The target is a transcriptional regulator, or possibly one domain of it. Its binding site spans several strands, a helical stretch and the neighbouring loops, and mixes charged side chains with hydrophobic ones.

Target sequence: MYLCISGFLRGVNVDDSLKFDLDLKESYNSRILQLLGHRSLNAMAEGEWLLTKEQVIEISKIIGESLPTDLDLFIGVLA

The starting binder is an antibody Fv: VH: QVQLVQSGAEVKKPGASVKVSCKAFGYTKGFRTSHWVRQAPGQGLEWVGWIYRHKDNANYAQKFQGRVTMTRDTSISTAYMELSRLRSDDTAVYYCARNLVNKPGFYIWGQGTMVTVSS VL: DIQMTQSPSSVSASVGDRVTIACRASESIDNDLNWYQQRPGKAPQLLIYAADNLESGVPSRFSGSGSGTDFTLTINSLQPEDFATYYCQQSSVLPWTFGGGTKLEIK

Modelled complex:
Amino acid sequence: MYLCISGFLRGVNVDDSLKFDLDLKESYNSRILQLLGHRSLNAMAEGEWLLTKEQVIEISKIIGESLPTDLDLFIGVLA
Amino acid sequence: QVQLVQSGAEVKKPGASVKVSCKAFGYTKGFRTSHWVRQAPGQGLEWVGWIYRHKDNANYAQKFQGRVTMTRDTSISTAYMELSRLRSDDTAVYYCARNLVNKPGFYIWGQGTMVTVSS
Amino acid sequence: DIQMTQSPSSVSASVGDRVTIACRASESIDNDLNWYQQRPGKAPQLLIYAADNLESGVPSRFSGSGSGTDFTLTINSLQPEDFATYYCQQSSVLPWTFGGGTKLEIK
Repeated sequence: MYLCISGFLRGVNVDDSLKFDLDLKESYNSRILQLLGHRSLNAMAEGEWLLTKEQVIEISKIIGESLPTDLDLFIGVLA
Repeated sequence: QVQLVQSGAEVKKPGASVKVSCKAFGYTKGFRTSHWVRQAPGQGLEWVGWIYRHKDNANYAQKFQGRVTMTRDTSISTAYMELSRLRSDDTAVYYCARNLVNKPGFYIWGQGTMVTVSS
Repeated sequence: DIQMTQSPSSVSASVGDRVTIACRASESIDNDLNWYQQRPGKAPQLLIYAADNLESGVPSRFSGSGSGTDFTLTINSLQPEDFATYYCQQSSVLPWTFGGGTKLEIK
């Protein structure tokens, strides 16, 4: 199992197409899971999770990559 | 509000395949994963699997592995579940379902699709 | 797989009664437990998520409790519209599994 970040336009918008897509290495799973407060990837896998601005900043530090600041970013679990 | 509308009832013979569709209406921004749950007549609920909306990434309950394929067409907001090599014990109502953002639990359900497998 | 065991399998009660339904997980699922109501001929409807969080629009006579392996759904003043089958469902470990259901019949 690994994490994926998906980005969509903010607000009420007819365009619901994917604007950003980033698969994360499994080596980040533990640190990101702890940051988000989920007990396990399995428990996280049922839902979809909107990242807060602070969470986006912290994940960006963990993975060493910049993330879009003008999108709604969701994080989910892929198998 | 988001509404899920499924394809109509199907009658199939053993060994055939069935493909059930689930179309989303309304604003669906944020969550795109589609779950499938079935219910045999007079029986409980059984999770079949899920598909992530923008990837060919699906997770199936082991019981259905090798017989189920979940796909999607994002251009028409539709998810599909195909079950092959049908048996009489596959007779059930098949539901599509989704979570709300940041909440566990299947809040949004389709109306269900009855699939009957009989000789 | 996590086995979910519901009890009782059916219950008969009168309008105004307090009804309690139990759900037990075969291993700890912390609070990753959801409750559904299914009326005859209808899709399931989410009542409670994460053990004790009442879903929007669900009457306050419904409540959930428990953590770990033992969970309870309570209806504190049974109404005629509560005649249905109730399912618990764990969302802690794939595959997501449901209890066998509890059919609530009104006397």

Binder residues are marked HC for the heavy chain or LC for the light chain, and unmarked residues belong to the target. Numbering runs sequentially along each chain, without an antibody numbering scheme. All structures here come from modelling, and the effects on binding are predicted from them rather than measured.

At the start, CDR-H1 lies against target Phe8, Gly11 and Asp16, while CDR-H2 reaches Ser6, Asp21, Asp23 and Leu78 on the strands. CDR-H3 runs along Glu48 to Leu50 and joins CDR-L3 around the helical Glu46. CDR-L1 faces Arg39.

The first variant is HC Tyr52→Lys/LC Leu94→Glu, and predicted affinity rises sharply. In CDR-H2, the tyrosine hydrogen-bonds to target Ser6 and rests on Leu78. The lysine keeps the Leu78 contact but bonds to the backbone of Val77, a role that suits a flexible carbon chain tipped with a hydrogen-bond donor. In CDR-L3, the leucine's packing against Met1 gives way to a glutamate that only grazes the target. Elsewhere, HC Thr33 gains hydrogen bonds to Glu48 and HC Trp50 settles against Leu78. The contacts suggest a heavy-chain effect, but neither substitution is tested alone. Both are carried forward.

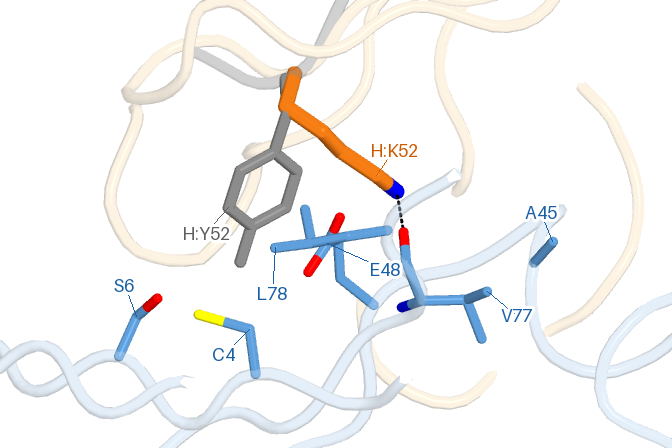
HC Tyr52→Lys is shown near Ser6, Val77 and Leu78, with the old side chain gray, the new one orange and target residues blue. Here and below, any dashes link polar atoms that lie close in one sampled model; the text follows the consensus of the predictions, so the two can differ.

With HC Thr33→Gln/HC Asn99→Arg, the modelled interface deteriorates severely relative to the best design so far. Before the change, HC Thr33 in CDR-H1 hydrogen-bonds to target Glu48, and HC Asn99 in CDR-H3 bonds to Glu46 while lying against Gly47. The variant cannot be placed reliably on the target, so its contacts are unknown. Arginine might seem a natural partner for these glutamates, but the longer side chains may simply lack room.

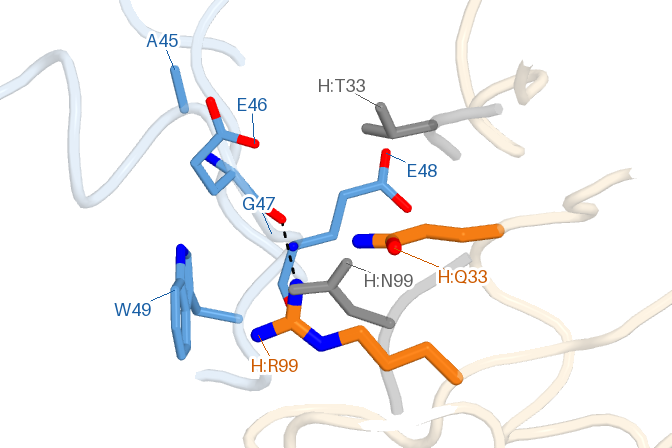
HC Thr33→Gln/HC Asn99→Arg is shown beside target Glu46, Gly47 and Glu48.

HC Lys29→Ile/HC Asn99→His makes predicted affinity fall steeply. The CDR-H1 lysine lies against target Phe8 and Asp16 and hydrogen-bonds to the backbone of Leu9 and Gly11. An isoleucine side chain cannot make such bonds, and histidine puts a ring where a small amide meets Glu46. Either change could be responsible, and no trustworthy arrangement of the complex emerges to distinguish them.

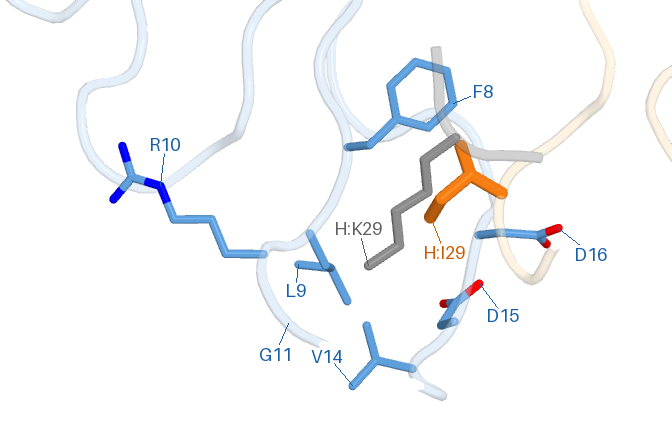
HC Lys29→Ile is shown near target Phe8, Leu9, Gly11 and Asp16, with the variant laid onto the earlier design's pose.

For HC Thr28→Val/HC Gly30→Glu, both in CDR-H1, predicted affinity stays about level. Valine lacks the hydroxyl of threonine, and the hydrogen bond to target Asp16 goes. The glycine sits at the fringe of Phe8, Glu48 and Phe74, where glutamate finds no lasting partner. Some other contacts disappear too, including HC Lys29 against Phe8, so the contacts do not explain why the cost is negligible. Neither substitution is kept.

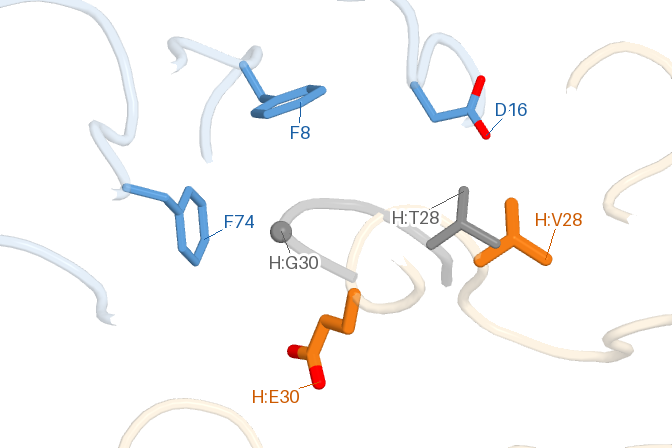
HC Thr28→Val/HC Gly30→Glu appears with target Phe8, Asp16 and Phe74.

Next comes HC Gly30→Arg/HC Asn99→Asp, and the modelled interface deteriorates greatly. The arginine only brushes target Leu50 and Phe74. The aspartate stays against Gly47 and bonds to the Glu48 backbone, but loses the asparagine's hydrogen bond to Glu46, while HC Thr33 lets go of Glu48. Placing a negative charge between target glutamates is plausibly unfavourable, although the arginine may share the blame.

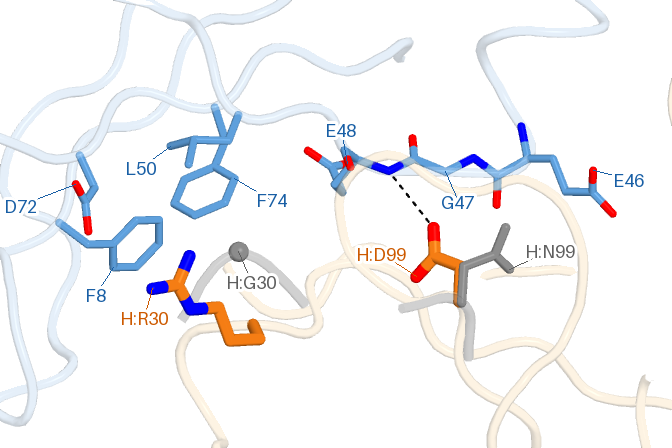
HC Gly30→Arg/HC Asn99→Asp is drawn among target Glu46, Gly47, Glu48, Leu50 and Phe74.

Under the single substitution HC Lys55→Asn, predicted affinity falls a long way. This CDR-H2 lysine forms salt bridges with target Asp21 and Asp23 and leans on Leu78. Asparagine, shorter and neutral, holds none of them, and CDR-H1 loses contacts as well. Because the substitution is isolated, it is good evidence that this acidic patch favours a positive charge with long reach.

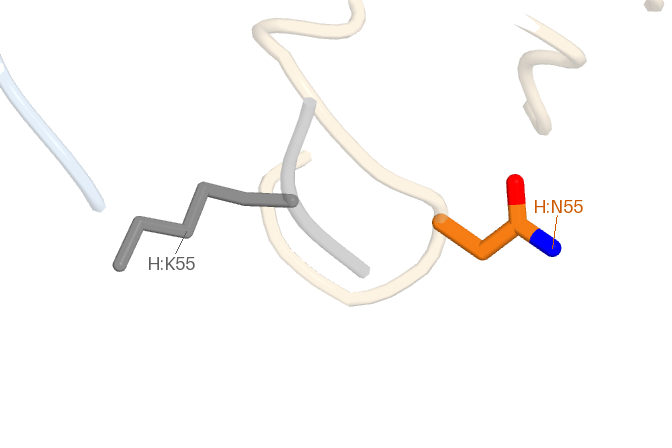
HC Lys55→Asn is shown with the old binder laid onto the new pose and no target residue close enough to draw.

HC Trp50→Pro/LC Glu94→Pro causes the modelled interface to deteriorate. The CDR-H2 tryptophan covers target Leu78 and Ala79, whereas proline there makes no consistent contact. In CDR-L3, the other proline and LC Val93 both come to rest on Asn42. That gain apparently fails to offset the missing aromatic surface, though either proline could also strain the binder's backbone.

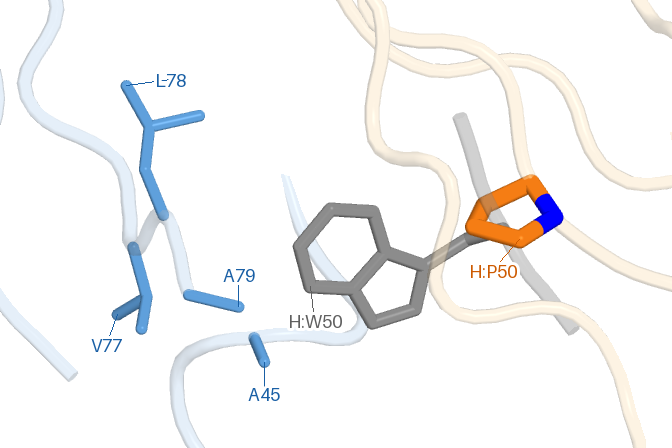
HC Trp50→Pro is shown beside target Ala45, Leu78 and Ala79.

When the substitutions are HC Arg32→Leu/HC Lys55→Ile, predicted affinity falls sharply. In the best design so far, the CDR-H1 arginine hydrogen-bonds to target Ser6 and forms a salt bridge with Glu48, while the lysine pairs with Asp21 and Asp23. Hydrophobic replacements cannot complement those acids, and the variant has no dependable modelled position. Since replacing HC Lys55 alone is already costly, the arginine's own importance remains uncertain.

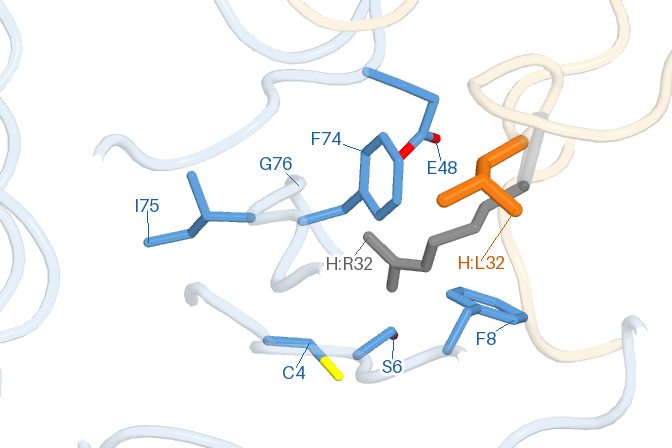
HC Arg32→Leu is shown near target Ser6, Phe8, Glu48 and Phe74, with the variant laid onto the earlier design's pose.

In CDR-L1, LC Asp32→Ser brings a fall in predicted affinity. The aspartate forms a salt bridge with target Arg39, which the short, uncharged serine hardly reaches. Around Glu46, a hydrogen bond from LC Ser91 replaces one from LC Gln89. The lost charge pair is the likeliest cause, suggesting that this corner of the site prefers an acidic partner.

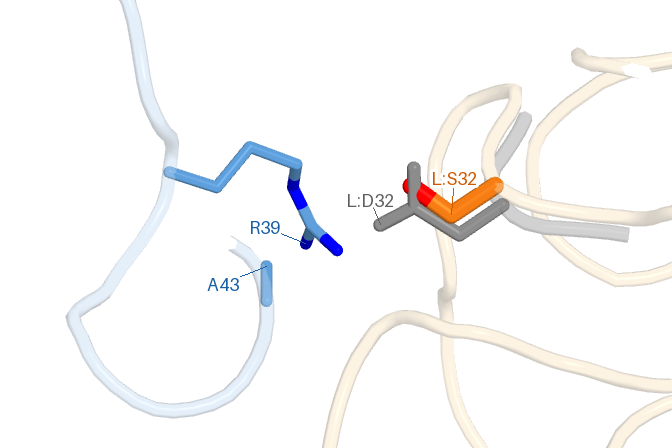
LC Asp32→Ser appears with target Arg39 and Ala43.

With LC Trp96→Tyr, in CDR-L3, the modelled interface improves. Tryptophan lies against target Ala45 and Glu46. Tyrosine retains the packing on Glu46 and adds hydrogen bonds to the backbone of Asn42 and Glu46. Nearby, HC Trp50 gains contact with Ala45, although LC Gln89 loses its bond to Glu46. A ring tipped with a hydroxyl seems to suit this helix because it can both pack and reach backbone polar groups. The variant becomes the best design so far.

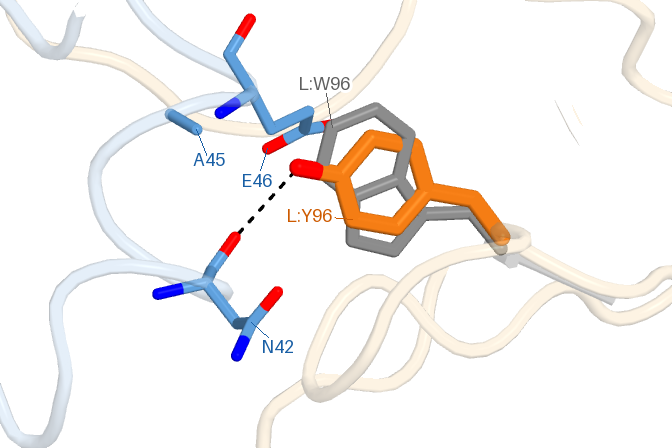
LC Trp96→Tyr is drawn against target Asn42, Ala45 and Glu46.

HC Thr33→Trp/HC Pro104→Tyr produces a large fall in predicted affinity. The threonine bonds to target Glu48 through its own backbone, and the CDR-H3 proline skims Glu46 and Trp49. With bulky rings at both positions, no reliable complex is predicted. Crowding is a reasonable guess, consistent with the earlier variant containing HC Gln33, but neither variant isolates that position.

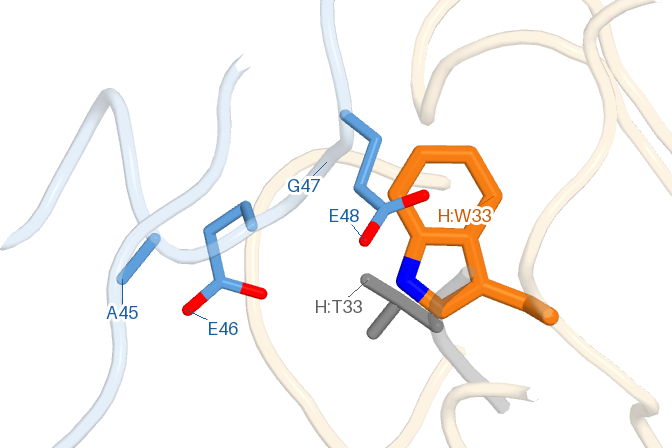
HC Thr33→Trp is shown next to target Ala45, Glu46, Gly47 and Glu48.

For HC Gly30→Tyr/HC Arg53→Thr, predicted affinity rises. Tyrosine lays its ring against target Phe74, which glycine scarcely contacts. In CDR-H2, the arginine has only a glancing contact with Asp16, and the threonine has no stable one. CDR-H1 also engages more broadly, with HC Tyr27 meeting Asn13 and Asp16 and HC Lys29 reaching Asp72, while some contacts elsewhere lapse, such as HC His54 against Leu18. Aromatic packing is an attractive explanation, since neither glutamate nor arginine at HC position 30 settles on Phe74, but removing HC Arg53 may also contribute. Both substitutions are carried forward.

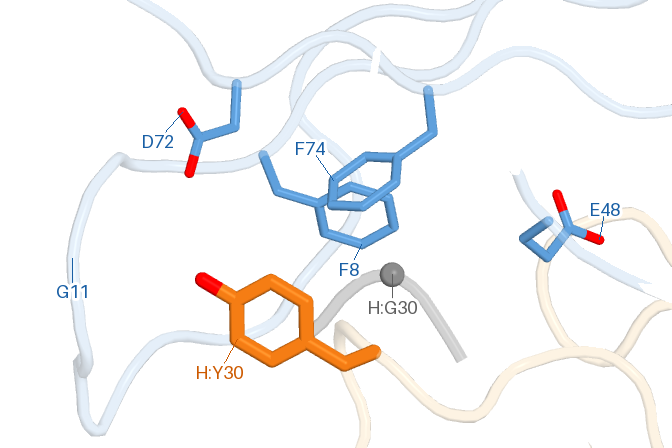
HC Gly30→Tyr is shown among target Phe8, Asp72 and Phe74.

LC Tyr96→Asn follows, and the modelled interface deteriorates. Asparagine can form hydrogen bonds, but here it makes only slight contact with target Glu46. The tyrosine's packing and its bonds to the Asn42 and Glu46 backbone vanish, as does the bond from HC Asn99 to Glu46. Taken with the tryptophan comparison, this suggests that the position benefits from both the ring's reach and the hydroxyl at its end.

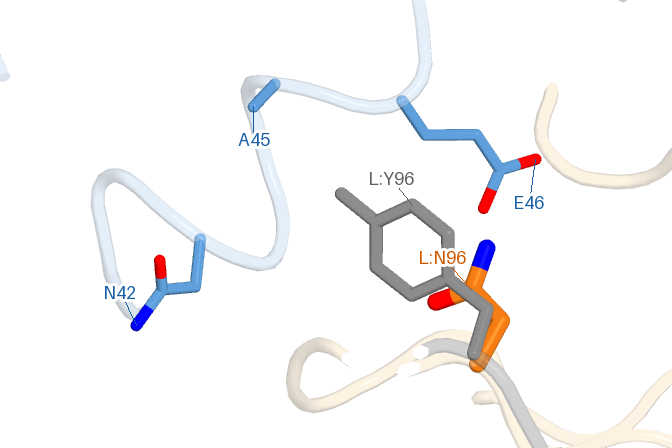
LC Tyr96→Asn appears beside target Asn42, Ala45 and Glu46.

After HC Lys29→Trp, predicted affinity falls. In the best design so far, the lysine lies along target Phe8 and Phe74, hydrogen-bonds to the Leu9 backbone and forms a salt bridge with Asp72. Tryptophan merely grazes Gly11 and Asp16, and neighbouring HC Tyr27 loses its hold on that loop. Despite the nearby phenylalanines, the spot appears to favour a slender chain with a charged tip.

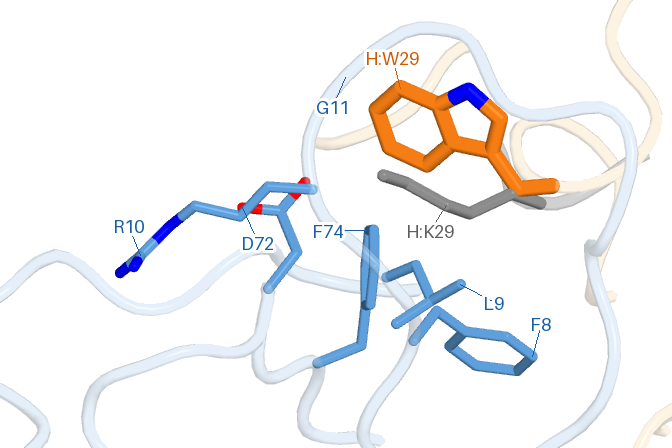
HC Lys29→Trp is drawn with target Phe8, Leu9, Gly11, Asp72 and Phe74.

LC Ser92→Asp leaves the modelled interface about as good as before. In CDR-L3, the serine's hydrogen bond to target Arg39 becomes a salt bridge, and the backbone bond to Ala43 survives. However, LC Asp30 and LC Asp32 lose their own salt bridges to Arg39. The new acid seems to compete for an arginine that already has partners, with no net benefit. Serine stays.

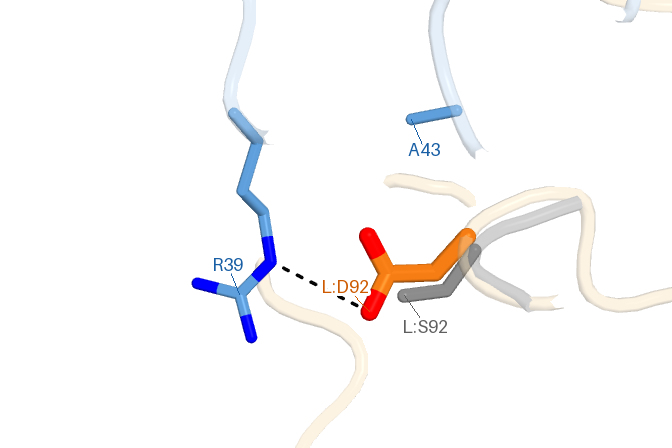
LC Ser92→Asp is shown with target Arg39 and Ala43.

With HC Lys29→Tyr, the modelled interface deteriorates. Tyrosine rests on target Asp16 instead of taking over the lysine's contacts with Phe8, Leu9, Asp72 and Phe74. HC Tyr27 and HC Thr28 also lose contacts with Asp16. As with tryptophan, a ring seems unable to reproduce the lysine's combination of packing, backbone bonding and charge.

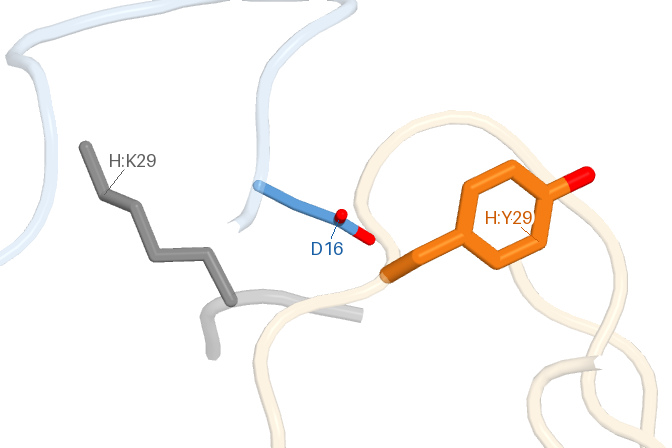
HC Lys29→Tyr is shown near target Asp16, with the old binder laid onto the new pose.

The pair HC Asn102→Phe/LC Glu94→Lys makes predicted affinity fall steeply. The CDR-H3 asparagine pairs backbone to backbone with target Glu48 and also bonds to the Leu50 backbone. Phenylalanine loses these bonds and sits only loosely by Glu48 and Trp49. LC position 94 remains peripheral with either charge. CDR-H2 gains some contacts, while HC Thr33 loses those with Glu46 and Glu48. Disrupted backbone pairing is the more visible explanation, but an effect of the charge reversal cannot be excluded.

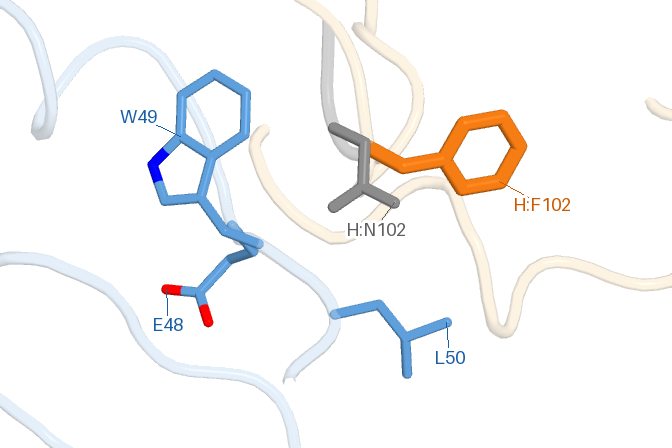
HC Asn102→Phe appears alongside target Glu48, Trp49 and Leu50.

For HC Pro104→Ser, predicted affinity is essentially unchanged. Serine gives CDR-H3 a hydrogen bond to target Glu46, which proline only brushes. Meanwhile, HC Asn99 loses its bond to Glu46, HC Arg32 and HC Thr33 lose polar contacts with Glu48, and new contacts form elsewhere. The gains and losses appear to cancel, and proline is retained.

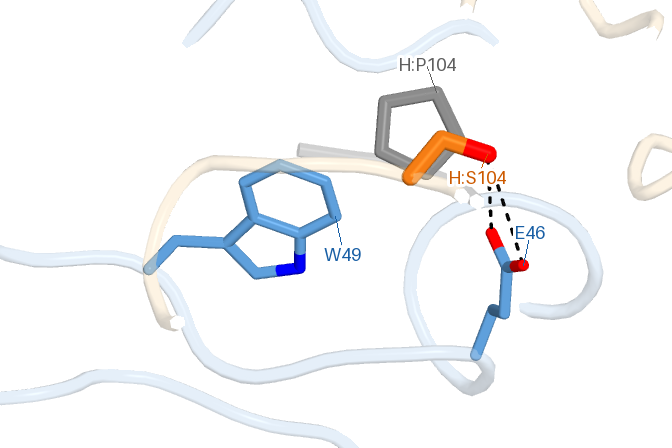
HC Pro104→Ser is shown near target Glu46 and Trp49.

The best design overall carries HC Gly30→Tyr/HC Tyr52→Lys/HC Arg53→Thr/LC Leu94→Glu/LC Trp96→Tyr. Its predicted affinity is far above that of the starting design, and its interface is modelled with confidence.

Final sequence: VH: QVQLVQSGAEVKKPGASVKVSCKAFGYTKYFRTSHWVRQAPGQGLEWVGWIKTHKDNANYAQKFQGRVTMTRDTSISTAYMELSRLRSDDTAVYYCARNLVNKPGFYIWGQGTMVTVSS VL: DIQMTQSPSSVSASVGDRVTIACRASESIDNDLNWYQQRPGKAPQLLIYAADNLESGVPSRFSGSGSGTDFTLTINSLQPEDFATYYCQQSSVEPYTFGGGTKLEIK

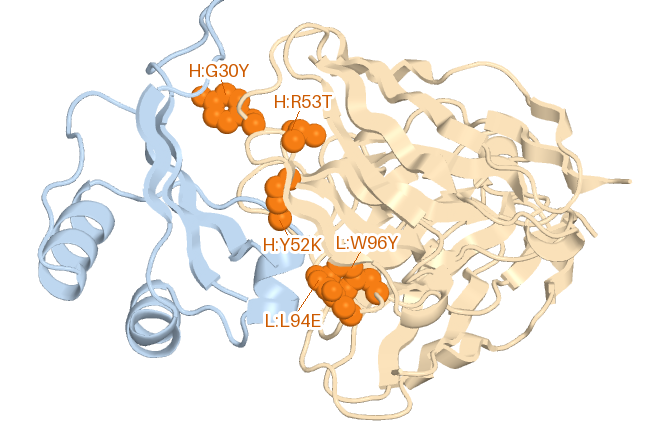
The whole final complex is shown with the target pale blue, the binder pale orange and the side chains that differ from the start as orange spheres.

Against this target, the predictions favour long, positive side chains facing the acidic patches. The clearest cases are HC Lys55, at target Asp21 and Asp23, and HC Lys29, which reaches Asp72 while lying along Phe8 and Phe74. HC Lys52 and HC Arg32 both pair with Glu48 in the final model, although neither is tested alone. At Arg39 the preference reverses: LC Asp32 is worth keeping beside LC Asp30, but a further acid brings no predicted gain.

Aromatic residues are favoured at particular positions. Tyrosine is the best of those tried at LC position 96, where it packs on Glu46 and bonds to the helix backbone. Paired substitutions give less direct support to HC Tyr30 against Phe74 and HC Trp50 over Leu78 and Ala79. Along Glu46 to Leu50, the models favour the compact polar residues HC Thr33, HC Asn99 and HC Asn102, again on evidence from pairs.

The predictions therefore argue against adding bulk or charge at those compact positions, putting a ring at HC position 29, shortening LC Tyr96, or removing the charges of HC Lys55 and LC Asp32.